Target, protein E6 of human papillomavirus 38: MELPKPQTVQQLSDKLTVPVEDLLLPCRFCNSFLTYIELREFDYKNLQLIWTQEDFVFACCSSCAYASAQYECQQFYELTVFGREIEQVEQQTIGLIVIRCQYCLKCLDLIEKLDICCSHQAFHKVRGNWKGRCRHCKAIE

Starting nanobody binder, numbered sequentially along its chain: QVQLQESGGGLVQAGGSLRLSCAASERISDIYFMGWYRQAPGKEREFVATIFGSGKTSYADSVKGRFTISRDNAKNTVYLQMNSLKPEDTAVYYCAAFLGIVDSGEDYWGQGTQVTVSS

Computed backbone of the complex, before any changes:
Amino acid sequence: MELPKPQTVQQLSDKLTVPVEDLLLPCRFCNSFLTYIELREFDYKNLQLIWTQEDFVFACCSSCAYASAQYECQQFYELTVFGREIEQVEQQTIGLIVIRCQYCLKCLDLIEKLDICCSHQAFHKVRGNWKGRCRHCKAIE
Amino acid sequence: QVQLQESGGGLVQAGGSLRLSCAASERISDIYFMGWYRQAPGKEREFVATIFGSGKTSYADSVKGRFTISRDNAKNTVYLQMNSLKPEDTAVYYCAAFLGIVDSGEDYWGQGTQVTVSS
């Protein structure tokens, strides 16, 4: 029985029986190996590994994630809502709405989503997906 | 589906220059990033250069300072300007396009164009 390809750095580490600190995992876009910090952040952000048809595996470094996020927002912006308006648009509670950081692509946790709602900050719809600002990117205004 | 067509390869003397082109069937302004890869006989395919829609670029160490990747959204084309060519640059050069970063992305490849650098 063949298991699904690993989608996280931790799953890859487990499959290869190689500790995360020893992984040599290149960025798909710039070919630099991710640093140990970037490897840990990859899973924290809930990003997914990229598998080629030749079964090579790649990740995305922090610099390329920022560049991709900026491009996506510039090219595929759809609309902006504020606070809890997003729940009316999606007809879902905020906890069930997947939202990523517009700067670093981190998947927002519930506390981050609620903070945006309570402070009446923006959610942007980009390429069919919701973006907001995570706690780590607040200084980027 | 993205289709990619490379052109501009050929035979060139060491120290010479070539410009490769990659025409895309989709608007390249809608593609997150594109890149060039190469494969010499008996070797694995290797990264050469990449360009984001934002204009951010990255290069393999072996080509930094000699090769320049660029894009022309109006012509729907990505270019690789190759200067100061060396015999070790001899390879089939492939254009690639990558659509997703946070989802399982599909990569699309061209058919390749041969570059041969003679001594």
């Amino acid at each position: 029985m063949e298991l699904p390809k690993p989608q996280t750095v931790q799953q890859l580490s487990d499959k290869l029986t190689v500790p995360v600190e020893d992984l040599l995992l290149p960025c798909r876009f710039c070919n630099s190996f991710l640093t140990y910090i970037e490897l840990r952040e990859f899973d924290y952000k809930n990003l997914q590994l990229i598998w080629t048809q030749e079964d090579f595996v790649f990740a995305c470094c922090s610099s390329c994630a920022y560049a991709s996020a900026q491009y996506e927002c510039q090219q595929f912006y759809e609309l902006t809502v504020f606070g809890r308006e997003i729940e009316q648009v999606e007809q879902q509670t905020i906890g069930l709405i997947v939202i990523r950081c517009q700067y670093c692509l981190k998947c927002l946790d519930l506390i981050e989503k609620l903070d945006i709602c309570c402070s009446h900050q923006a959610f942007h719809k980009v390429r069919g997906n919701w973006k907001g600002r995570c706690r780590h990117c607040k200084a980027i205004e | 589906q993205v289709q990619l067509q490379e052109s501009g390869g050929g035979l060139v003397q060491a120290g010479g220059s070539l410009r490769l082109s990659c025409a895309a069937s989709e608007r390249i302004s809608d593609i997150y990033f594109m890149g060039w890869y190469r494969q010499a006989p008996g070797k694995e395919r290797e990264f050469v250069a990449t360009i984001f829609g934002s204009g951010k670029t990255s290069y393999a160490d072996s080509v930094k300072g000699r090769f320049t990747i660029s894009r022309d959204n109006a012509k729907n084309t990505v270019y690789l300007q190759m200067n100061s060519l060396k015999p070790e640059d001899t390879a089939v050069y492939y254009c690639a396009a990558f659509l997703g970063i946070v989802d399982s992305g599909e990569d699309y490849w061209g058919q390749g164009t041969q570059v041969t650098v003679s001594s």

All structures and effects on binding described here were computed predictions, not measurements.

Step 1 made V102L in the binder's CDR3, where valine lay against target L47, R100 and L105. For this variant, the predicted affinity declined. L102 kept only the contact with target R100, suggesting that the longer side chain fitted this patch less well in the starting design.

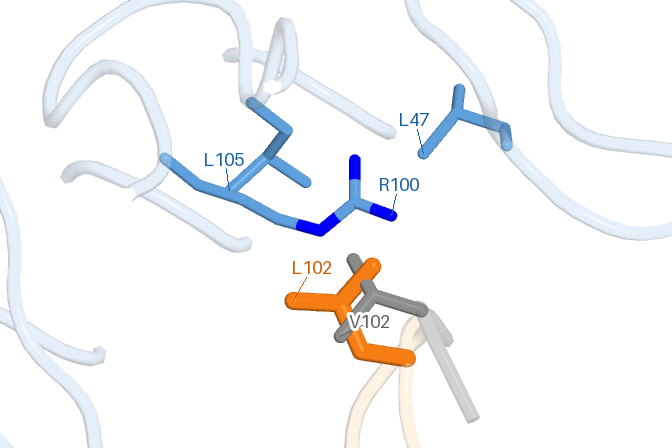
V102L, with the old side chain in gray, the new one in orange, and target L47, R100 and L105 in blue. Throughout, dashed lines are the polar contacts of just the one model drawn; the text goes by what most predictions agree on, which may be fewer bonds.

Step 2 tried Y32F in CDR1. The tyrosine hydrogen-bonded to target E72 and R127 and also rested on F76. With this mutation, the complex was predicted to be less stable. F32 could not be placed reliably, so the loss of the hydrogen-bonding hydroxyl was only a plausible cause.

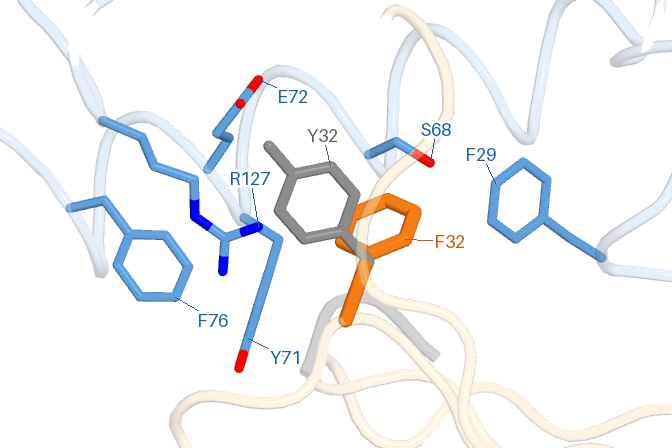
Y32F with target residues including E72, F76 and R127.

Step 3 tested Y32F/G105N, removing the same hydroxyl and replacing a CDR3 glycine that had no lasting target contact. Grafting the pair onto the starting design left its modelled grip unchanged. F32 lay against target S68, Y71 and E72, N105 grazed target I50, and binder D103 gained a salt bridge to target R100. G105N appeared to offset Y32F, perhaps by adjusting the loop.

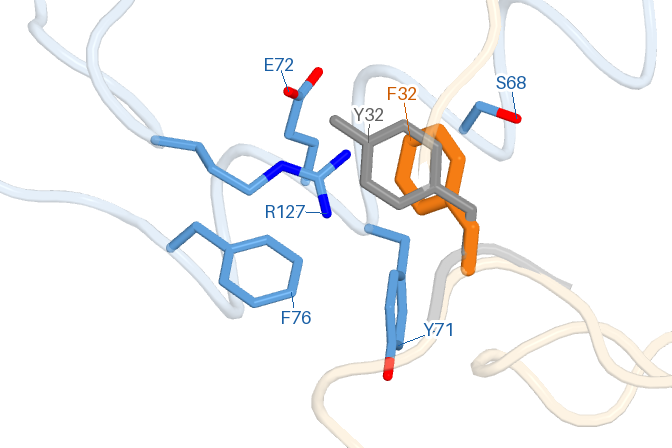
Y32F beside target S68, Y71, E72, F76 and R127.

Step 4 made K56Q in CDR2, where lysine only brushed target S63, C64 and A67. The variant's computed affinity fell. The placement of Q56 was uncertain, and the lysine's faint contacts did not explain the loss.

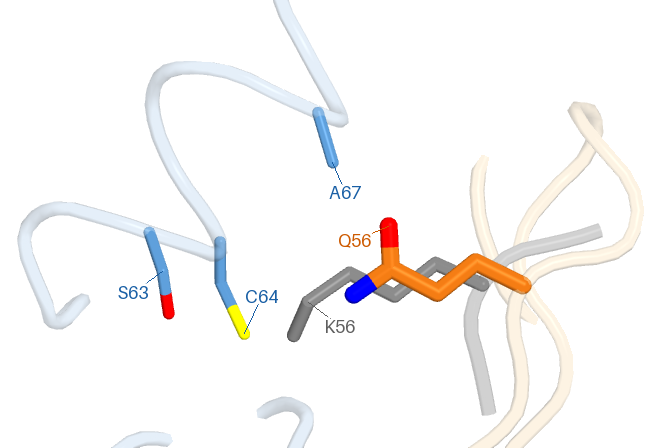
K56Q beside target S63, C64 and A67.

Step 5 tried Y32D/F98A, replacing the tyrosine that bonded to target E72 and R127 and a CDR3 phenylalanine that leaned on target R28. With both mutations, the complex was expected to be about as stable as before. D32 formed a salt bridge with target R127, A98 made no persistent contact, and binder Y37 now met target R28. These gains may have compensated for the missing rings.

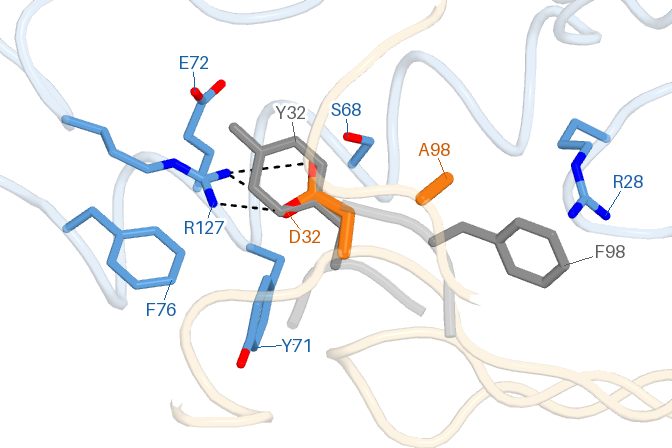
Y32D/F98A with target residues including R28, E72, F76 and R127.

Step 6 combined F98I/V102L in CDR3, where F98 touched target R28 and V102 touched target L47, R100 and L105. Adding the pair left the predicted grip much the same. The binder shifted, with I98 on target F29 and L102 on target R100. Binder I31 gained target Y71, E72 and F76, while binder Y32 lost target E72. Compared with step 1, F98I seemed to cancel the cost of V102L.

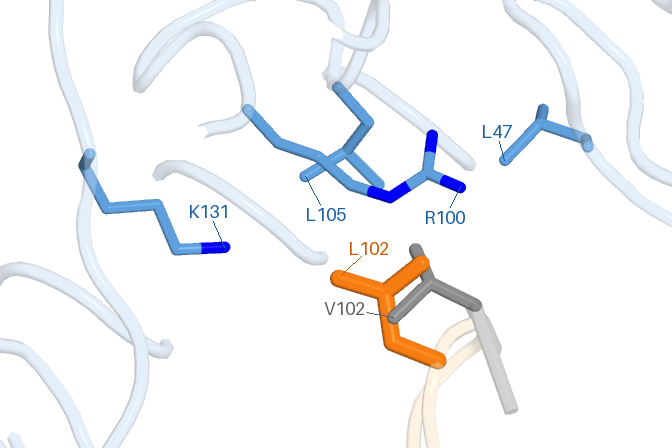
V102L beside target L47, R100, L105 and K131.

Step 7 made F52L in CDR2, where the ring covered target F29, C64 and A67. The variant's predicted affinity held steady. L52 still reached target F29 and C64, and binder S54 took up target A67, so a smaller hydrophobic side chain apparently sufficed.

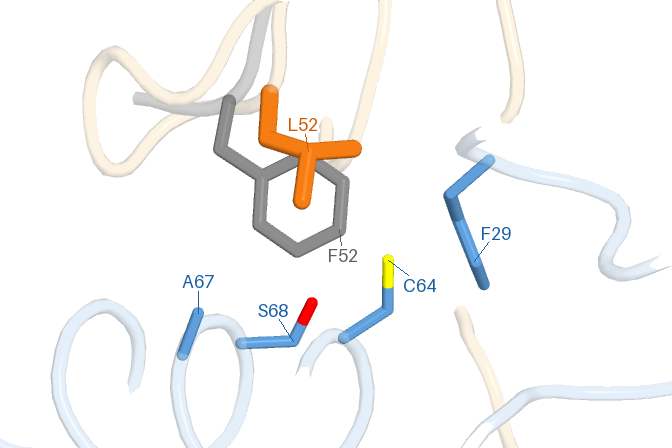
F52L beside target F29, C64, A67 and S68.

Step 8 tested G53Y/V102L. The CDR2 glycine skimmed target Y71, and the valine sat on target L47, R100 and L105. With these mutations, the modelled complex was far less stable. Neither new residue could be positioned with confidence. The drop exceeded that for V102L alone, possibly because position 53 lacked room for a ring or needed glycine's backbone freedom.

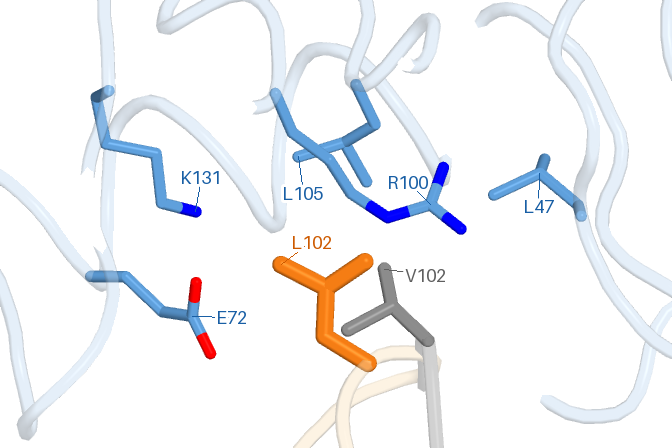
V102L beside target L47, E72, R100 and K131.

Step 9 tested S54V/V102L. The CDR2 serine lightly touched target Y71, and the valine contacted target L47, R100 and L105. Grafting the pair onto the starting design improved its predicted grip, and this became the best design so far. V54 only grazed target Y71 and Q74, while L102 rested on target R100. Since V102L alone had been unfavorable, S54V appeared to make the difference, although the contacts did not show how.

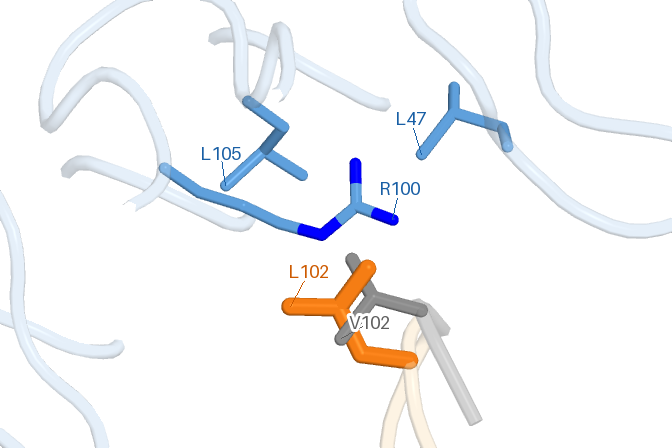
V102L beside target L47, R100 and L105.

Step 10 added F98I to that design, in which the phenylalanine lay on target F29. The computed affinity improved, and the mutation was carried forward. I98 reached both target R28 and F29, binder F52 gained target Y71, and binder E106 hydrogen-bonded to target Q53. The branched side chain probably fitted this target loop better than the flat ring had.

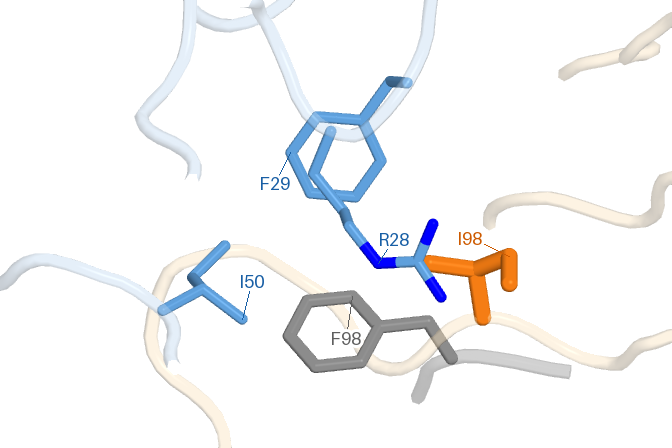
F98I beside target R28, F29 and I50.

Step 11 tried Y32F/G100S. The tyrosine contacted target Y71, E72, F76 and R127, with hydrogen bonds to E72 and R127, and the CDR3 glycine brushed target F29. With the pair, the complex was predicted to be much less stable. F32 moved onto target F29, S68 and Y71, and S100 hydrogen-bonded to target E72. The binder shifted and its F52 left target A67, S68 and Y71, a loss that may have outweighed the new bonding.

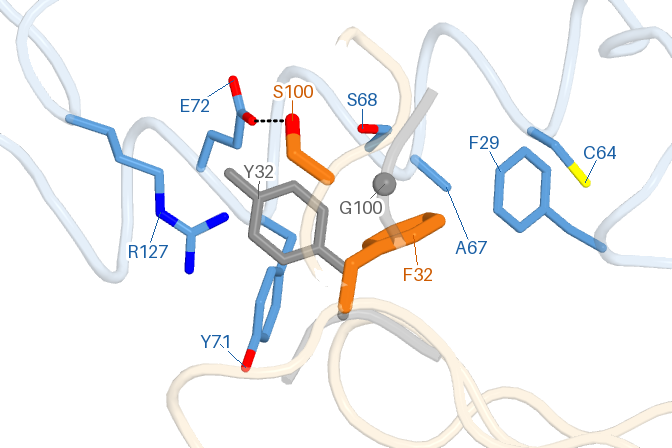
Y32F/G100S with target residues including F29, S68, Y71, E72 and R127.

Step 12 made I101V in CDR3, where isoleucine nestled against target F29, F42 and C60. Placing it on the best design so far loosened the modelled grip. V101 kept target F29 and C60 but lost F42, and binder Y32 lost target F76 and R127. Valine, one carbon smaller, probably filled this hydrophobic pocket less completely.

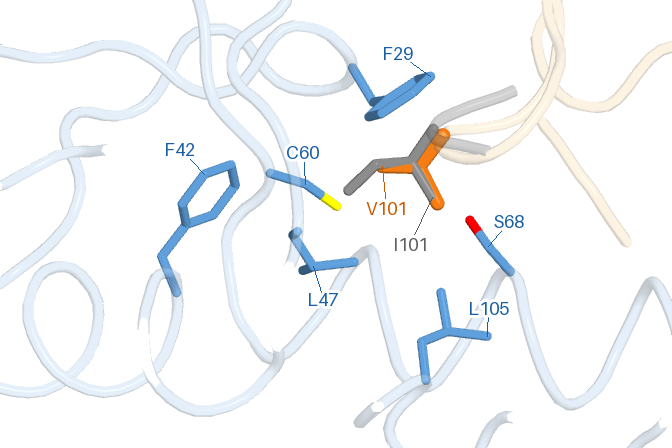
I101V with target residues including F29, F42 and C60.

Step 13 applied Y32F alone to the best design so far, whose tyrosine bonded to target E72 and R127 and touched Y71 and F76. The variant's predicted affinity declined sharply. As in step 11, F32 settled on target F29, S68 and Y71, and binder F52 lost target A67, S68 and Y71. G100S was therefore not needed for that disruption. The hydroxyl likely held the ring near its charged partners and away from the patch that binder F52 occupied.

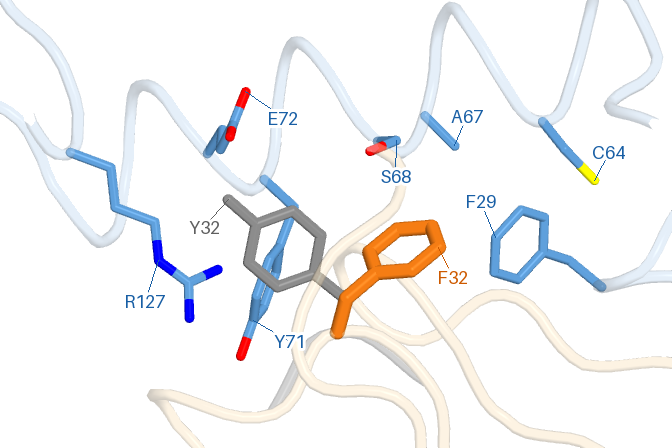
Y32F with target residues including F29, S68, Y71, E72 and R127.

Step 14 combined L99P/I101V in CDR3. The leucine made only glancing contact with target F29, and the isoleucine touched target F29, F42 and C60. With both mutations, the complex was expected to be slightly more stable, and both were carried forward. P99 still only grazed target F29, and V101 met target F29, C60 and L105. Binder I31 gained target F76 and R127 as binder Y32 lost target E72 and F76. Given step 12, the benefit pointed to proline, which may have restrained the loop in a useful shape.

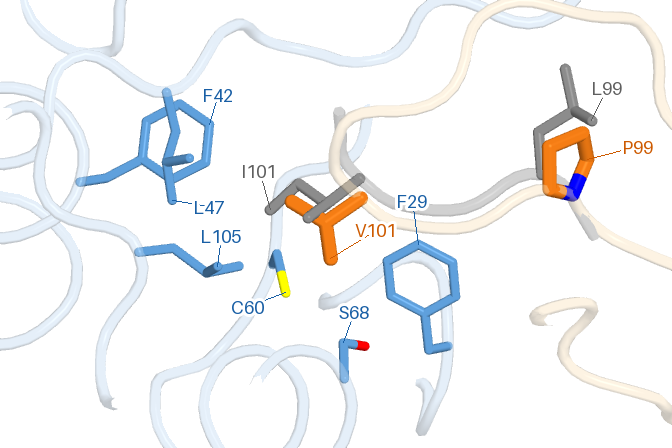
L99P/I101V with target residues including F29, F42, C60 and L105.

Step 15 made V101I, returning to isoleucine where valine touched target F29, C60 and L105. This slightly tightened the predicted grip and was kept. I101 contacted target F29, F42, L47, I50 and C60. The larger side chain was thus favored with or without binder P99, probably because it filled the pocket better.

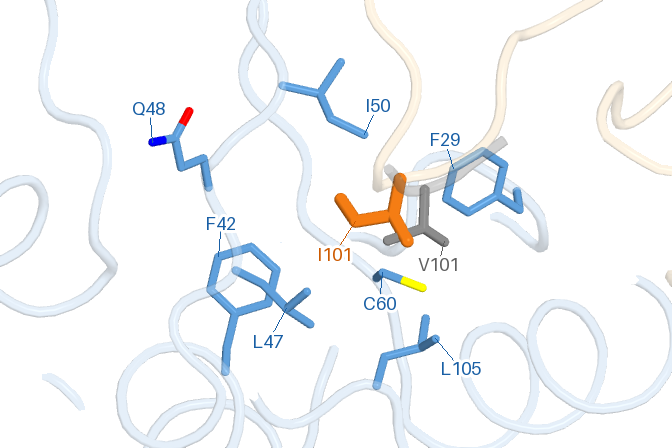
V101I with target residues including F29, F42, L47, I50 and C60.

Step 16 tried F52L/V54T in CDR2. The phenylalanine lay along target A67, S68 and Y71, while the valine had no consistent target contact. The variant's computed affinity stayed about level, and the pair was not kept. L52 touched target C64 and T54 touched target Q70 and Y71, but binder K56 lost its hydrogen bond to target S63 and its contacts with C64 and A67. Gains and losses along this helix seemed to balance.

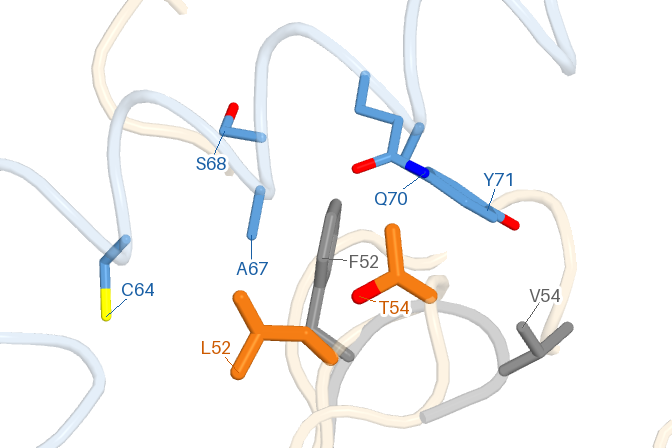
F52L/V54T beside target C64, A67, S68, Q70 and Y71.

Step 17 made I98Q, where isoleucine sat against target R28 and F29. With glutamine there, the complex was predicted to be far less stable. Q98 kept only target R28, binder I101 lost target F42 and I50, and binder F47 lost target C30. Alanine had been tolerated here alongside Y32D in step 5, so the cause may have been a polar amide disturbing nearby hydrophobic packing, more than lost contact alone.

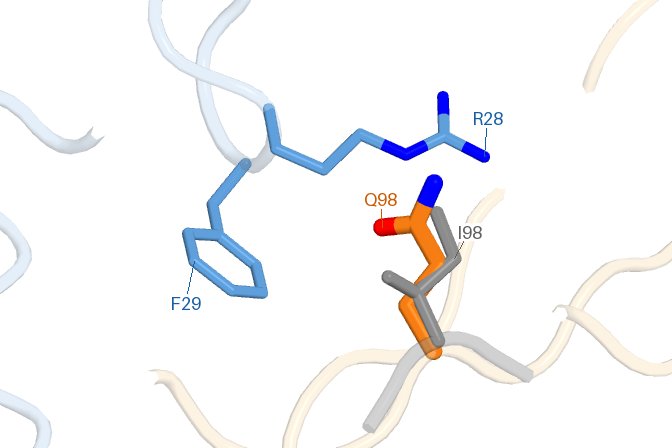
I98Q beside target R28 and F29.

The best design overall came from step 15. It carried S54V/F98I/L99P/V102L and was predicted to bind far better than the start, with a confidently modelled interface.

Final binder: QVQLQESGGGLVQAGGSLRLSCAASERISDIYFMGWYRQAPGKEREFVATIFGVGKTSYADSVKGRFTISRDNAKNTVYLQMNSLKPEDTAVYYCAAIPGILDSGEDYWGQGTQVTVSS

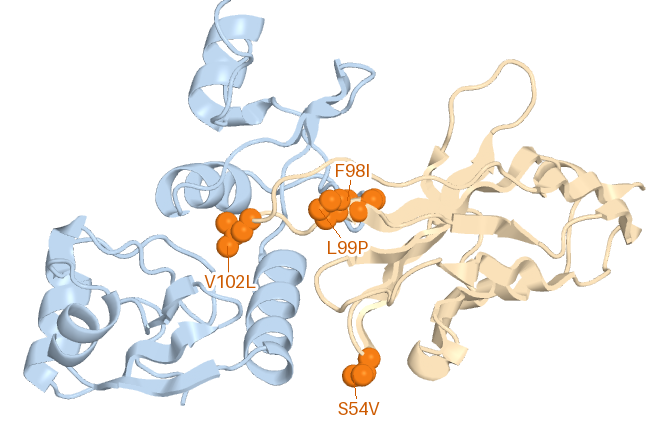
The whole final complex, with the target in pale blue, the binder in pale orange and the side chains that differ from the start as orange spheres.

Against this target, the predictions favored a hydrophobic core around target F29. Isoleucine suited binder position 98, against target R28 and F29, and position 101, in the pocket lined by target F29, F42, L47, I50 and C60. Binder F33 and F47 added cover over target F29, C30 and N31. Binder F52 lay on the helix bearing target A67, S68 and Y71, though leucine served about as well. Proline at binder position 99 helped modestly with little direct contact, and L102 first became part of a gain when paired with V54.

Around that core, the favored design placed acidic side chains against target arginines, binder D107 with R28 and binder D103 with R127. Binder Y37, K56 and E106 hydrogen-bonded to target R28, S63 and Q53, respectively. Of these polar binder residues, only K56 was tested by mutation.

In the binder, the predictions disfavored glutamine at 56 or 98, shortening I101, and V102L alone or with G53Y. They also favored keeping a polar group at position 32. Phenylalanine was costly there unless accompanied by G105N, although Y32 was no longer among the main contacts in the final complex.